# An antibody Fv against an HPt domain-containing protein

The starting design was an antibody Fv that sat across the helices of an HPt domain-containing protein from the Bacteroidota/Chlorobiota group, with the heavy chain supplying most of the interface. All structures and outcomes described here were computed, and none was measured.

Target sequence: MKTPYNYKFINTEYLYGVSENNDFLKKIFSLFKEQVQTLKKELPEFLNTKNYEDLAELIHKAKSSISIFGMTEQAESLKLLEKDIRNSLNPETYKDRIFDFISDCENAVSEIKILENTLS

Starting design: VH: QVQLVQSGAEVKKPGSSVKVSCKASGGIFRSNRASWVRQAPGQGLEWMGRIYTVVSFTNYAQKFQGRVTITADKSTSTAYMELSSLRSEDTAVYYCAREVRLGYTRPGGYAMDVWGQGTAVTVSS VL: DIQMTQSPSSLSASVGDRVTITCRASQSVSKYLSWYQQKPGKAPKLLIYAASNLQSGVPSRFSGSGSGTDFTLTITSLQPEDFATYYCQQRFSDPYTFGQGTKVEIK

Predicted complex (target, then binder):
């Protein structure tokens, strides 16, 4: 028999606490998928061109978006990263922290697709 | 239980290229990073680079920039490392290793917890 | 690149001895340091991550300490199976450099 999927990146209890309306949830999922595509393109670009002002702003926006999905540890990591960038601290660490975050977002999108298939 | 199985030993001439494979069982490349490390005979370990397997993004040590290419194929759960313009100094055992995240707030929370068996590459005339 | 320097390069010790290996970074790496054990002809094995956390399945006689630039691996009662080379690795920033290794020989 099938076992329930074990969500590791998104928090389904938190998300259902936001809304139980399936149409609303599907809209939130669609917007997040689009945002992740933007993050994949722009975060590396701003990092590689050392555009730290825009990098910090994009991270700030991303932090708000992932919070809707209950991604608390990732949100805390982004908070610390944003602080470091705005204070010009630890620039040698930004690359890994950004790509770890992008990877977490892709994994969250994969889980969202699984969850979306369970909505009627 | 994750296992990494690498391709077999190779003998190469200077100026050629080598491509080493690393096949994962148990879904290692979903949500993980993979790194490549080499060890010349009688020498220590040298980190070459990594791939973020979900997004196929790569980071290389400056020493290998321009000569190394790390790729991954999700459909076969296999990572690859190709090293070009081979020199005798590239004679080494090449390891792949998965990285597992043990903390979220700083990048040092990763560790290389599962290693492949190694691939001996000999570069000689 | 952050250089990692291990001391000593090699040592000889008896079963039951306390063995200490040090690792020094050329700049602070905070707590982002791992220790590995490698036996001849084998791949390295993770012992310690984040300076002091024991990897699952590693005997409790192994311990790690330190932060910043100075780190220590300790074996409190050396066993015959502990004959190996030990490496530290900083994981603070690219490239994730290793120390040159410390070979532990059983007398």
């Amino acid at each position: 028999m099938k076992t329930p999927y074990n969500y590791k990146f998104i928090n389904t209890e938190y998300l259902y606490g936001v809304s139980e309306n399936n149409d609303f949830l599907k809209k939130i999922f669609s917007l997040f998928k689009e945002q992740v595509q933007t993050l994949k393109k722009e975060l590396p670009e701003f990092l590689n061109t050392k555009n730290y002002e825009d990098l910090a702003e994009l991270i700030h926006k991303a932090k708000s978006s992932i919070s809707i999905f209950g991604m608390t540890e990732q949100a805390e990591s982004l908070k610390l990263l944003e602080k470091d960038i705005r204070n010009s601290l630890n620039p040698e660490t930004y690359k890994d922290r950004i790509f770890d975050f992008i990877s977490d977002c892709e994994n969250a999108v994969s889980e969202i697709k699984i969850l979306e298939n369970t909505l009627s | 239980q994750v296992q990494l199985v690498q391709s077999g030993a190779e003998v190469k001439k200077p100026g050629s290229s080598v491509k080493v494979s690393c096949k994962a069982s148990g879904g290692i490349f979903r949500s993980n990073r993979a790194s490549w490390v080499r060890q010349a005979p009688g020498q220590g370990l040298e980190w070459m680079g990594r791939i973020y397997t979900v997004v196929s993004f790569t980071n290389y040590a400056q020493k290998f920039q321009g000569r190394v290419t790390i790729t991954a194929d999700k459909s076969t759960s296999t990572a690859y490392m190709e090293l070009s313009s081979l020199r005798s100094e590239d004679t080494a055992v090449y390891y792949c290793a998965r990285e597992v995240r043990l903390g979220y707030t700083r990048p040092g929370g990763y560790a290389m917890d599962v290693w492949g068996q190694g691939t001996a590459v000999t570069v000689s005339s | 690149d952050i250089q990692m320097t291990q001391s000593p390069s090699s040592l000889s010790a008896s079963v039951g001895d306390r063995v200490t290996i040090t690792c020094r970074a050329s700049q602070s790496v905070s707590k982002y340091l791992s220790w590995y054990q490698q036996k001849p002809g084998k791949a390295p094995k993770l012992l310690i991550y984040a300076a002091s956390n024991l990897q699952s399945g590693v005997p409790s006689r192994f311990s790690g300490s330190g932060s910043g630039t100075d780190f220590t691996l300790t074996i409190t009662s050396l066993q015959p199976e502990d004959f190996a080379t030990y490496y530290c690795q900083q994981r603070f920033s690219d490239p994730y450099t290793f120390g040159q290794g410390t070979k532990v020989e059983i007398k």

Residues are numbered sequentially along each chain, without an antibody numbering scheme.

The middle of the site was acidic. Heavy-chain Arg33 formed salt bridges with target Asp96 and Asp100, heavy-chain Arg50 with Asp96, and heavy-chain Arg101 with target Asp104. Heavy-chain Tyr52 and light-chain Tyr96 hydrogen-bonded to Asp96, and heavy-chain Tyr110 to Asp100. On one side, CDR-H2 covered target Phe99; on the other, CDR-H3 reached the target helix running through Glu73 and Leu80. Light-chain Phe92 rested against target Glu92 and Thr93.

## CDR-H2 and CDR-H3 against the helices

Round 1 tested heavy-chain Val55Leu, and the predicted binding outcome, compared with the starting design, was a large loss. The valine, in CDR-H2, had rested against target Glu106, whereas the leucine variant could not be placed reliably on the target. Leucine is also hydrophobic, but it is longer and branches farther from the backbone. That shape may have been hard to accommodate in this particular setting, and the mutation was dropped.

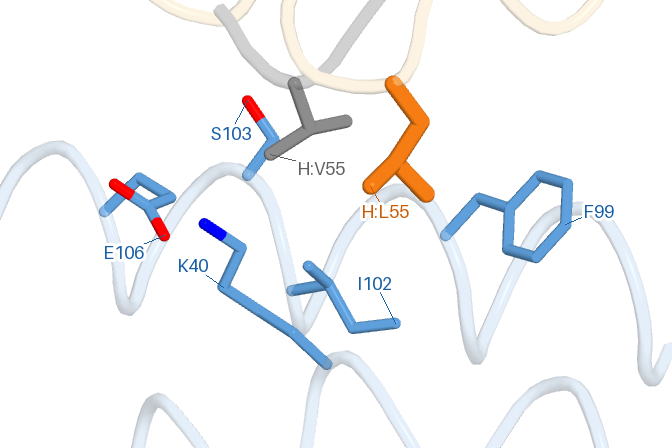
Heavy-chain Val55Leu, with the old side chain in gray, the new one in orange, and target Lys40, Phe99, Ile102, Ser103 and Glu106 in blue. Throughout, dashed lines are the polar contacts of just the one model drawn; some don't hold up in repeat predictions, and the text doesn't count them.

In round 2, the computed effect of heavy-chain Gly108Tyr on binding was detrimental. This CDR-H3 glycine had made no consistent contact with the target, and with tyrosine the arrangement of the complex became uncertain. The contacts therefore offered no explanation, although a large ring replacing a flexible glycine could have altered the loop. Glycine stayed.

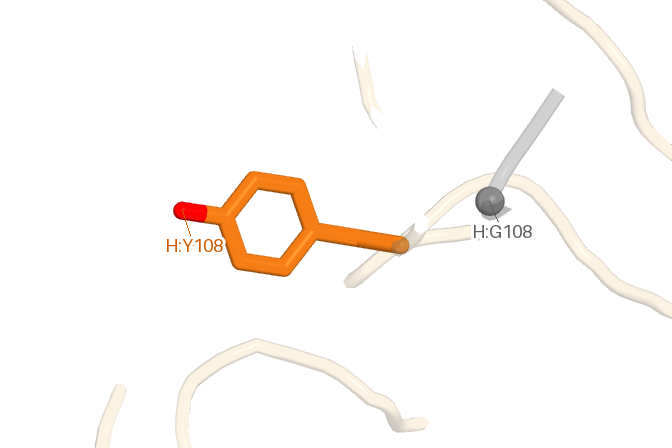
Heavy-chain Gly108Tyr, with no target residue near enough to be drawn.

Heavy-chain Arg101Lys, in round 3, probably impaired binding, going by the prediction. The arginine had lain against target Asp100 and paired with Asp104, while the lysine variant gave no dependable model of the complex. Since the positive charge was conserved, the position seemed to need something more, perhaps arginine's reach or the broad hydrogen-bonding edge of its guanidinium group. Arginine was retained.

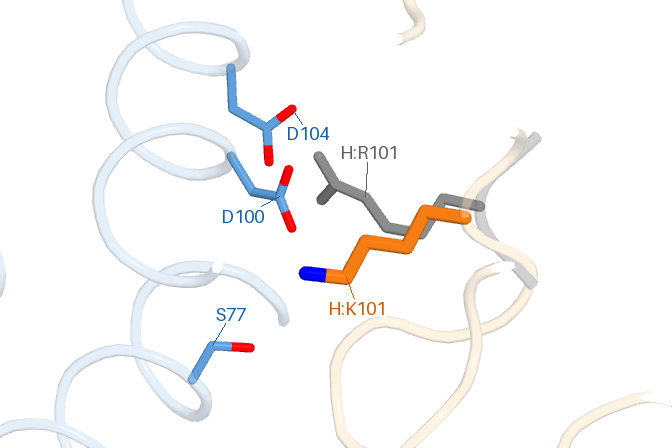
Heavy-chain Arg101Lys beside target Ser77, Asp100 and Asp104.

Round 4 brought heavy-chain Tyr104Arg. Relative to the starting design, predicted affinity was sharply lowered. The tyrosine had packed against target Glu73 and Gln74, with a backbone hydrogen bond to Ser77, and its replacement left the binding geometry unresolved. An arginine near a glutamate might look attractive, but the flat ring apparently suited this helix surface better than a flexible, charged side chain. The tyrosine remained.

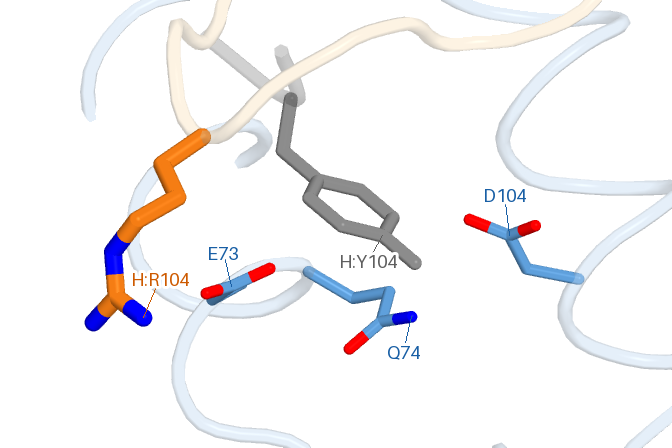
Heavy-chain Tyr104Arg, with the variant laid onto the earlier design's pose, near target Glu73, Gln74 and Asp104.

Round 5 combined heavy-chain Tyr52Asn and Tyr110Ile, which were predicted to render the Fv a much less potent binder. Tyr52 had hydrogen-bonded to target Asp96 and leaned on Phe99 and Asp100, while heavy-chain Tyr110 had both touched and hydrogen-bonded to target Asp100. The double mutant had no trustworthy placement. Removing both rings may have stripped too much from the middle of the interface, but neither mutation could be blamed individually. The starting design was still the best design so far.

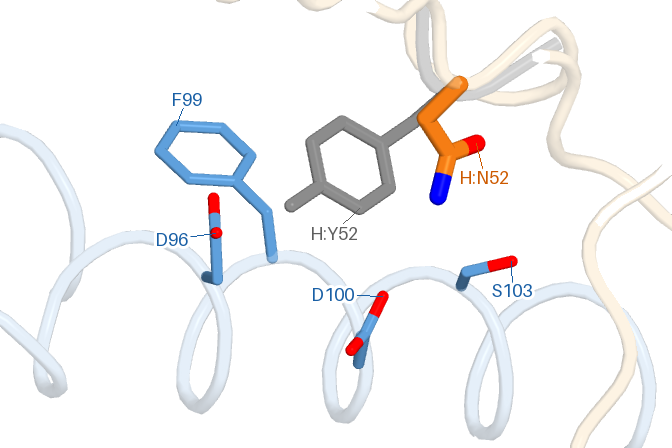
Heavy-chain Tyr52Asn with target Asp96, Phe99, Asp100 and Ser103.

## The Phe99 surface and the CDR-H3 loop

In round 6, heavy-chain Phe57Glu was predicted to raise affinity for the target, and it was carried forward. Like the phenylalanine before it, the glutamate lay against target Phe99, but the Fv shifted. Heavy-chain Asn32 gained a hydrogen bond to target Asp100, and heavy-chain Tyr52 and Val54 came against target Lys95 and Ile102, respectively. In exchange, target Asp96 lost its salt bridge with heavy-chain Arg50 and its hydrogen bond with light-chain Tyr96, and heavy-chain Val55 left target Glu106. An aromatic ring was evidently dispensable here. The gain may have come from the new seating, helped by a negative charge near target Lys95.

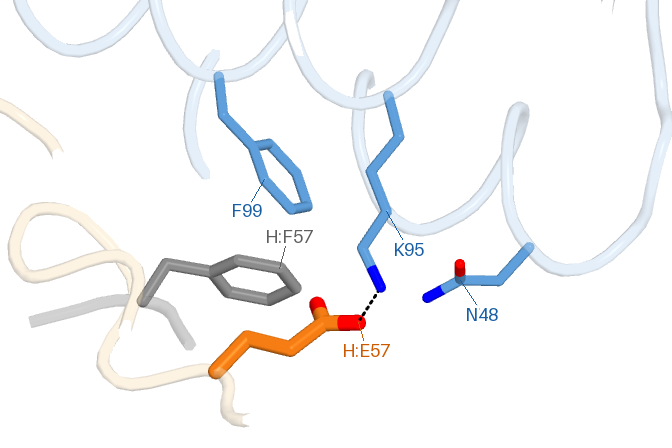
Heavy-chain Phe57Glu with target Asn48, Lys95 and Phe99.

Round 7 tried heavy-chain Gly108Tyr on this new background, and the predicted binding outcome against the best design so far was a wash. Neither glycine nor tyrosine engaged the target steadily, although neighboring heavy-chain Pro107 gained contact with target Arg97. The penalty seen in round 2 had gone, which suggested that tolerance for the ring depended on how the Fv sat. The mutation was not kept.

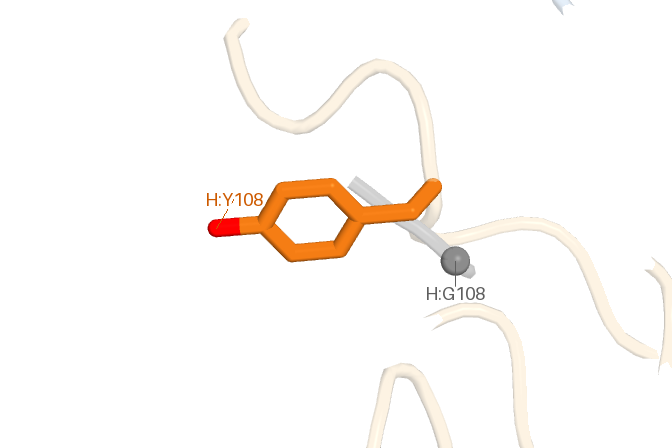
Heavy-chain Gly108Tyr, with no target residue within drawing distance.

In round 8, the modelled effect of heavy-chain Val54His on binding was strongly detrimental. The valine had nestled against target Ile102, Ser103 and Glu106, with a backbone hydrogen bond to Lys40. With histidine, no convincing complex emerged. A larger, more polar ring plausibly fitted poorly where a compact aliphatic side chain had met the helix, and valine stayed.

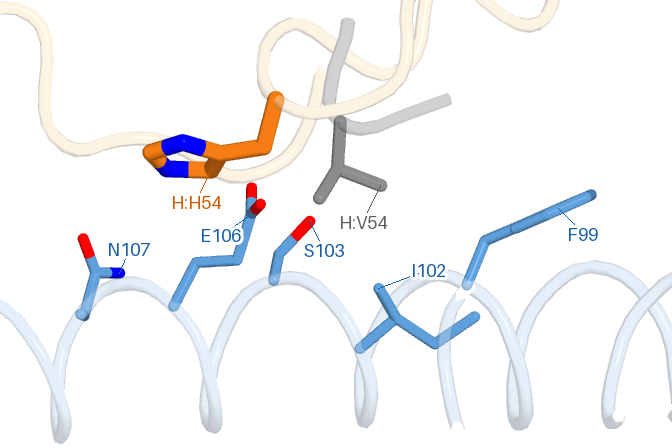
Heavy-chain Val54His among target Phe99, Ile102, Ser103, Glu106 and Asn107.

## The acidic patch and its surroundings

Heavy-chain Arg33Lys, in round 9, probably weakened binding, as modelled. Arginine had spanned target Asp96 and Asp100, whereas lysine paired only with Asp96. A salt bridge from light-chain Arg91 to target Asp96 also disappeared. A guanidinium group can engage neighboring carboxylates more readily than lysine's amino group, which likely explained why charge alone was insufficient. The mutation was discarded.

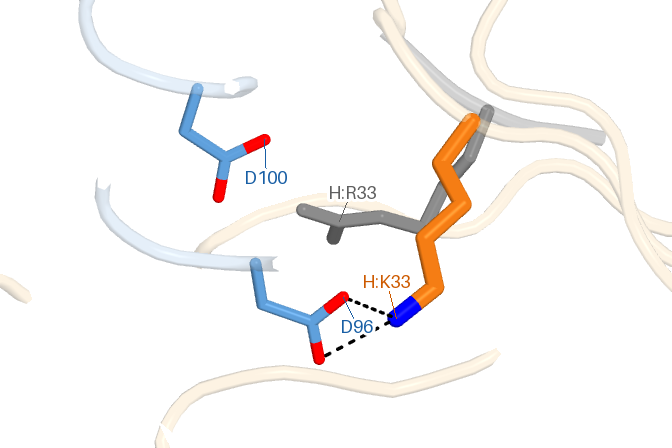
Heavy-chain Arg33Lys facing target Asp96 and Asp100.

Round 10 paired heavy-chain Thr53Leu with Gly108Tyr. Relative to the best design so far, computed affinity was greatly lowered. Neither original residue had held a steady target contact, and the variant's position on the target was uncertain, so the contacts did not explain the loss. Because Gly108Tyr alone had been neutral on this background, suspicion fell on Thr53Leu or the combination. The threonine, lying between heavy-chain Tyr52 and Val54, may have helped shape CDR-H2. Neither mutation was kept.

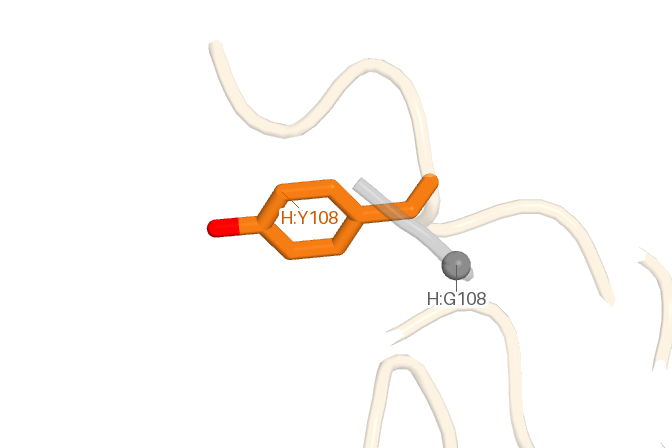
Heavy-chain Gly108Tyr, which had no target residue close enough to show.

In round 11, heavy-chain Glu57Asp left the Fv about equally potent in predicted binding. Aspartate preserved the contact with target Phe99 and formed a salt bridge with Lys95. Meanwhile, heavy-chain Asn59 lost its hydrogen bond to that lysine, and heavy-chain Arg101 lost its packing and salt bridge with target Asp100. These changes may have cancelled out. Either acid appeared acceptable, and glutamate remained in place.

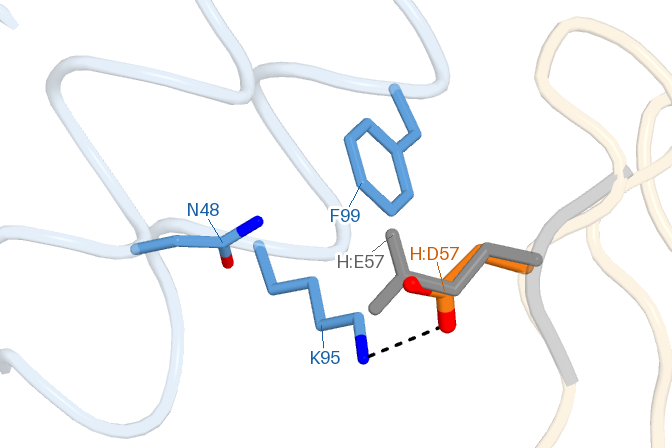
Heavy-chain Glu57Asp near target Asn48, Lys95 and Phe99.

Heavy-chain Tyr110Arg, in round 12, was predicted to lower affinity. The tyrosine had touched target Asp96 and Asp100 and hydrogen-bonded to the latter; arginine lay against Asp100 and formed a salt bridge with it. Light-chain Ser93 also gained contact with target Glu92, and light-chain Tyr96 recovered its hydrogen bond to target Asp96. Those contacts did not account for a loss. One possibility was that another positive charge was costly where heavy-chain Arg33 and Arg101 already paired with the same aspartate. The mutation was dropped.

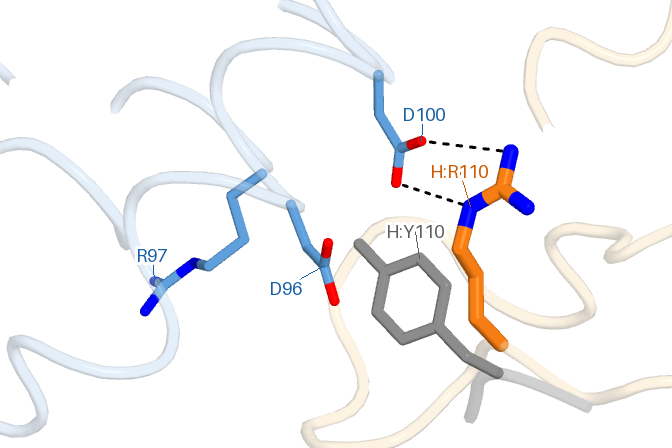
Heavy-chain Tyr110Arg with target Asp96, Arg97 and Asp100.

For heavy-chain Arg33Thr, in round 13, the computed binding outcome against the best design so far was a loss. The short, neutral threonine gave up the salt bridges to target Asp96 and Asp100 and found no lasting contact of its own. Heavy-chain Asn32 also lost its hydrogen bond to Asp100, and heavy-chain Arg101 its salt bridges to target Asp100 and Asp104. Heavy-chain Arg50 and light-chain Tyr96 re-engaged Asp96, and heavy-chain Tyr104 hydrogen-bonded to Asp104, but this apparently did not compensate. Arg33 seemed to organize the surrounding polar network, and it was retained.

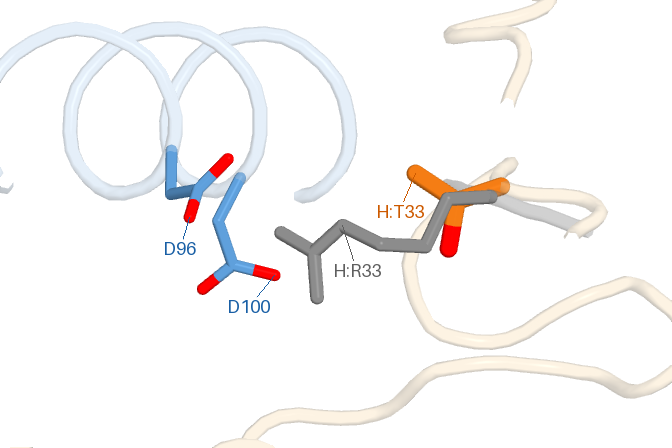
Heavy-chain Arg33Thr opposite target Asp96 and Asp100.

## Across the heavy-chain loops

Round 14 combined heavy-chain Val55Leu and Gly103Ser, and their predicted effect on binding was strongly favorable. Both were carried forward. Valine had by then been touching target Phe99 and Ile102, whereas leucine lay against Phe99 and Lys40. Heavy-chain position 103 made no steady target contact as either glycine or serine. Elsewhere, heavy-chain Arg50 regained its salt bridge to target Asp96 as light-chain Arg91 lost its own. Heavy-chain Thr105 came against target Glu76, and light-chain Phe92 against target Thr93.

The same leucine had fared very poorly in round 1. The shift that accompanied Phe57Glu may have made room for it, or the serine may have restrained CDR-H3 in a useful shape. Neither mutation was tested alone on this background, so the credit belonged to the pair.

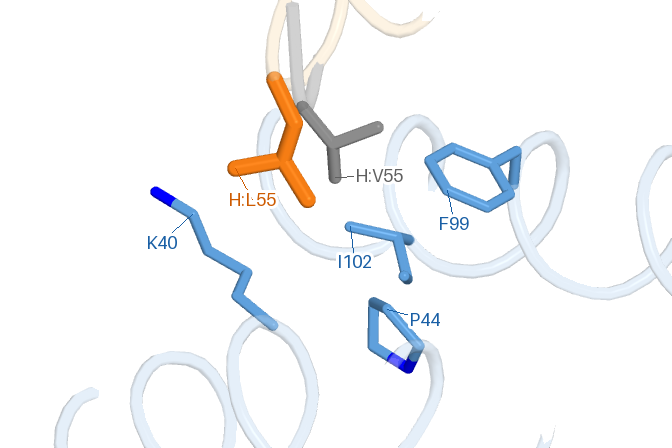
Heavy-chain Val55Leu with target Lys40, Pro44, Phe99 and Ile102.

Heavy-chain Tyr110Thr, in round 15, probably improved binding according to the prediction, and it joined the best design so far. By this stage the tyrosine had rested against target Asp100 without a hydrogen bond, and threonine only grazed that residue. Over in CDR-H1, heavy-chain Phe29 gained contact with target Lys8 and Phe9. The local contact did not explain the gain, but a small, neutral side chain may have let the loops settle without adding charge to a crowded region.

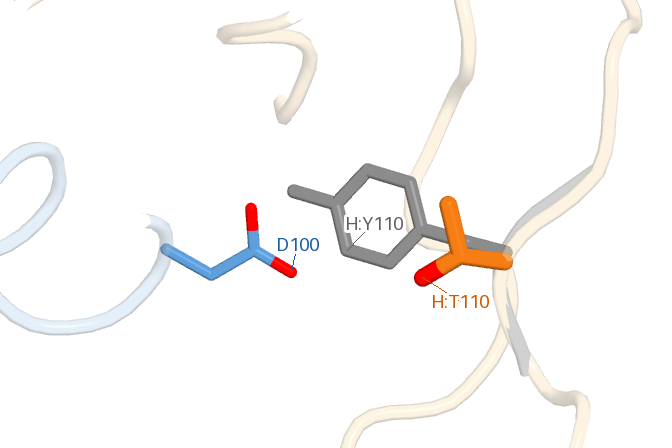
Heavy-chain Tyr110Thr beside target Asp100.

Round 16 introduced heavy-chain Phe29Ser. Relative to the best design so far, predicted affinity was neither appreciably raised nor lowered. The ring had lain against target Lys8 and Phe9, while serine merely brushed target Phe9 and Asn107. This suggested that the ring's packing contributed little and was unlikely to explain the preceding gain by itself. Phenylalanine was kept.

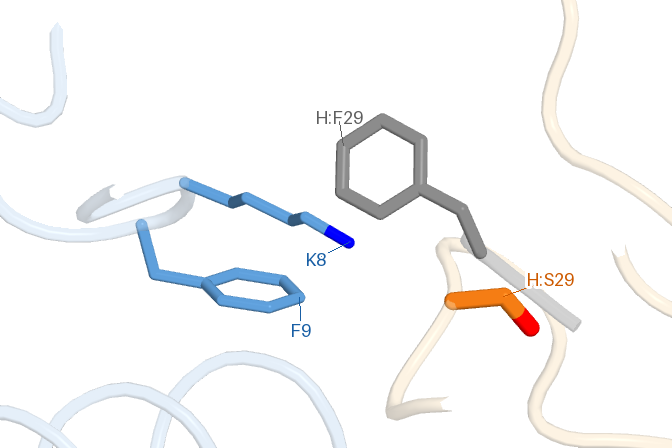
Heavy-chain Phe29Ser with target Lys8 and Phe9.

## The whole interface

The best design overall came from round 15 and carried heavy-chain Val55Leu, Phe57Glu, Gly103Ser and Tyr110Thr, with the light chain unchanged. Its predicted binding was far better than that of the starting design, and its interface was modelled with confidence.

Final design: VH: QVQLVQSGAEVKKPGSSVKVSCKASGGIFRSNRASWVRQAPGQGLEWMGRIYTVLSETNYAQKFQGRVTITADKSTSTAYMELSSLRSEDTAVYYCAREVRLSYTRPGGTAMDVWGQGTAVTVSS VL: DIQMTQSPSSLSASVGDRVTITCRASQSVSKYLSWYQQKPGKAPKLLIYAASNLQSGVPSRFSGSGSGTDFTLTITSLQPEDFATYYCQQRFSDPYTFGQGTKVEIK

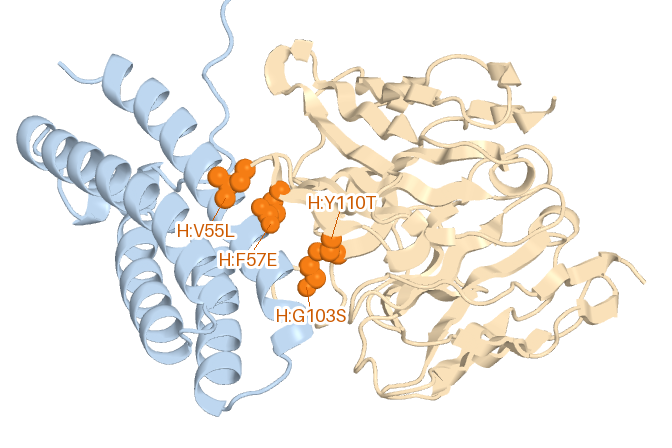
The whole final complex, with the target in pale blue, the binder in pale orange and the side chains that differ from the start as orange spheres.

At the target's acidic patch of Asp96, Asp100 and Asp104, the predictions favored arginine at heavy-chain positions 33 and 101. Heavy-chain Asn32 and Tyr52 and light-chain Tyr96 added hydrogen bonds there in the final model. Along target Phe99 and Ile102, the preferred heavy-chain residues were a compact valine at 54 and an acid at 57, which could also pair with target Lys95. Leucine at heavy-chain 55 was favored only in the company of Glu57 and Ser103. Heavy-chain Tyr104 suited the surface at target Glu73 and Gln74, while a small, neutral threonine was preferred to tyrosine at heavy-chain 110.

Within the heavy chain, the predictions argued against lysine at 33 or 101, threonine at 33, histidine at 54, and arginine at 104 or 110. They also disfavored Tyr52Asn with Tyr110Ile and Thr53Leu with Gly108Tyr, and tyrosine at 108 never helped. Acidic as this site was, the predictions favored keeping the well-placed arginines and fitting the loops around them over adding more positive charge.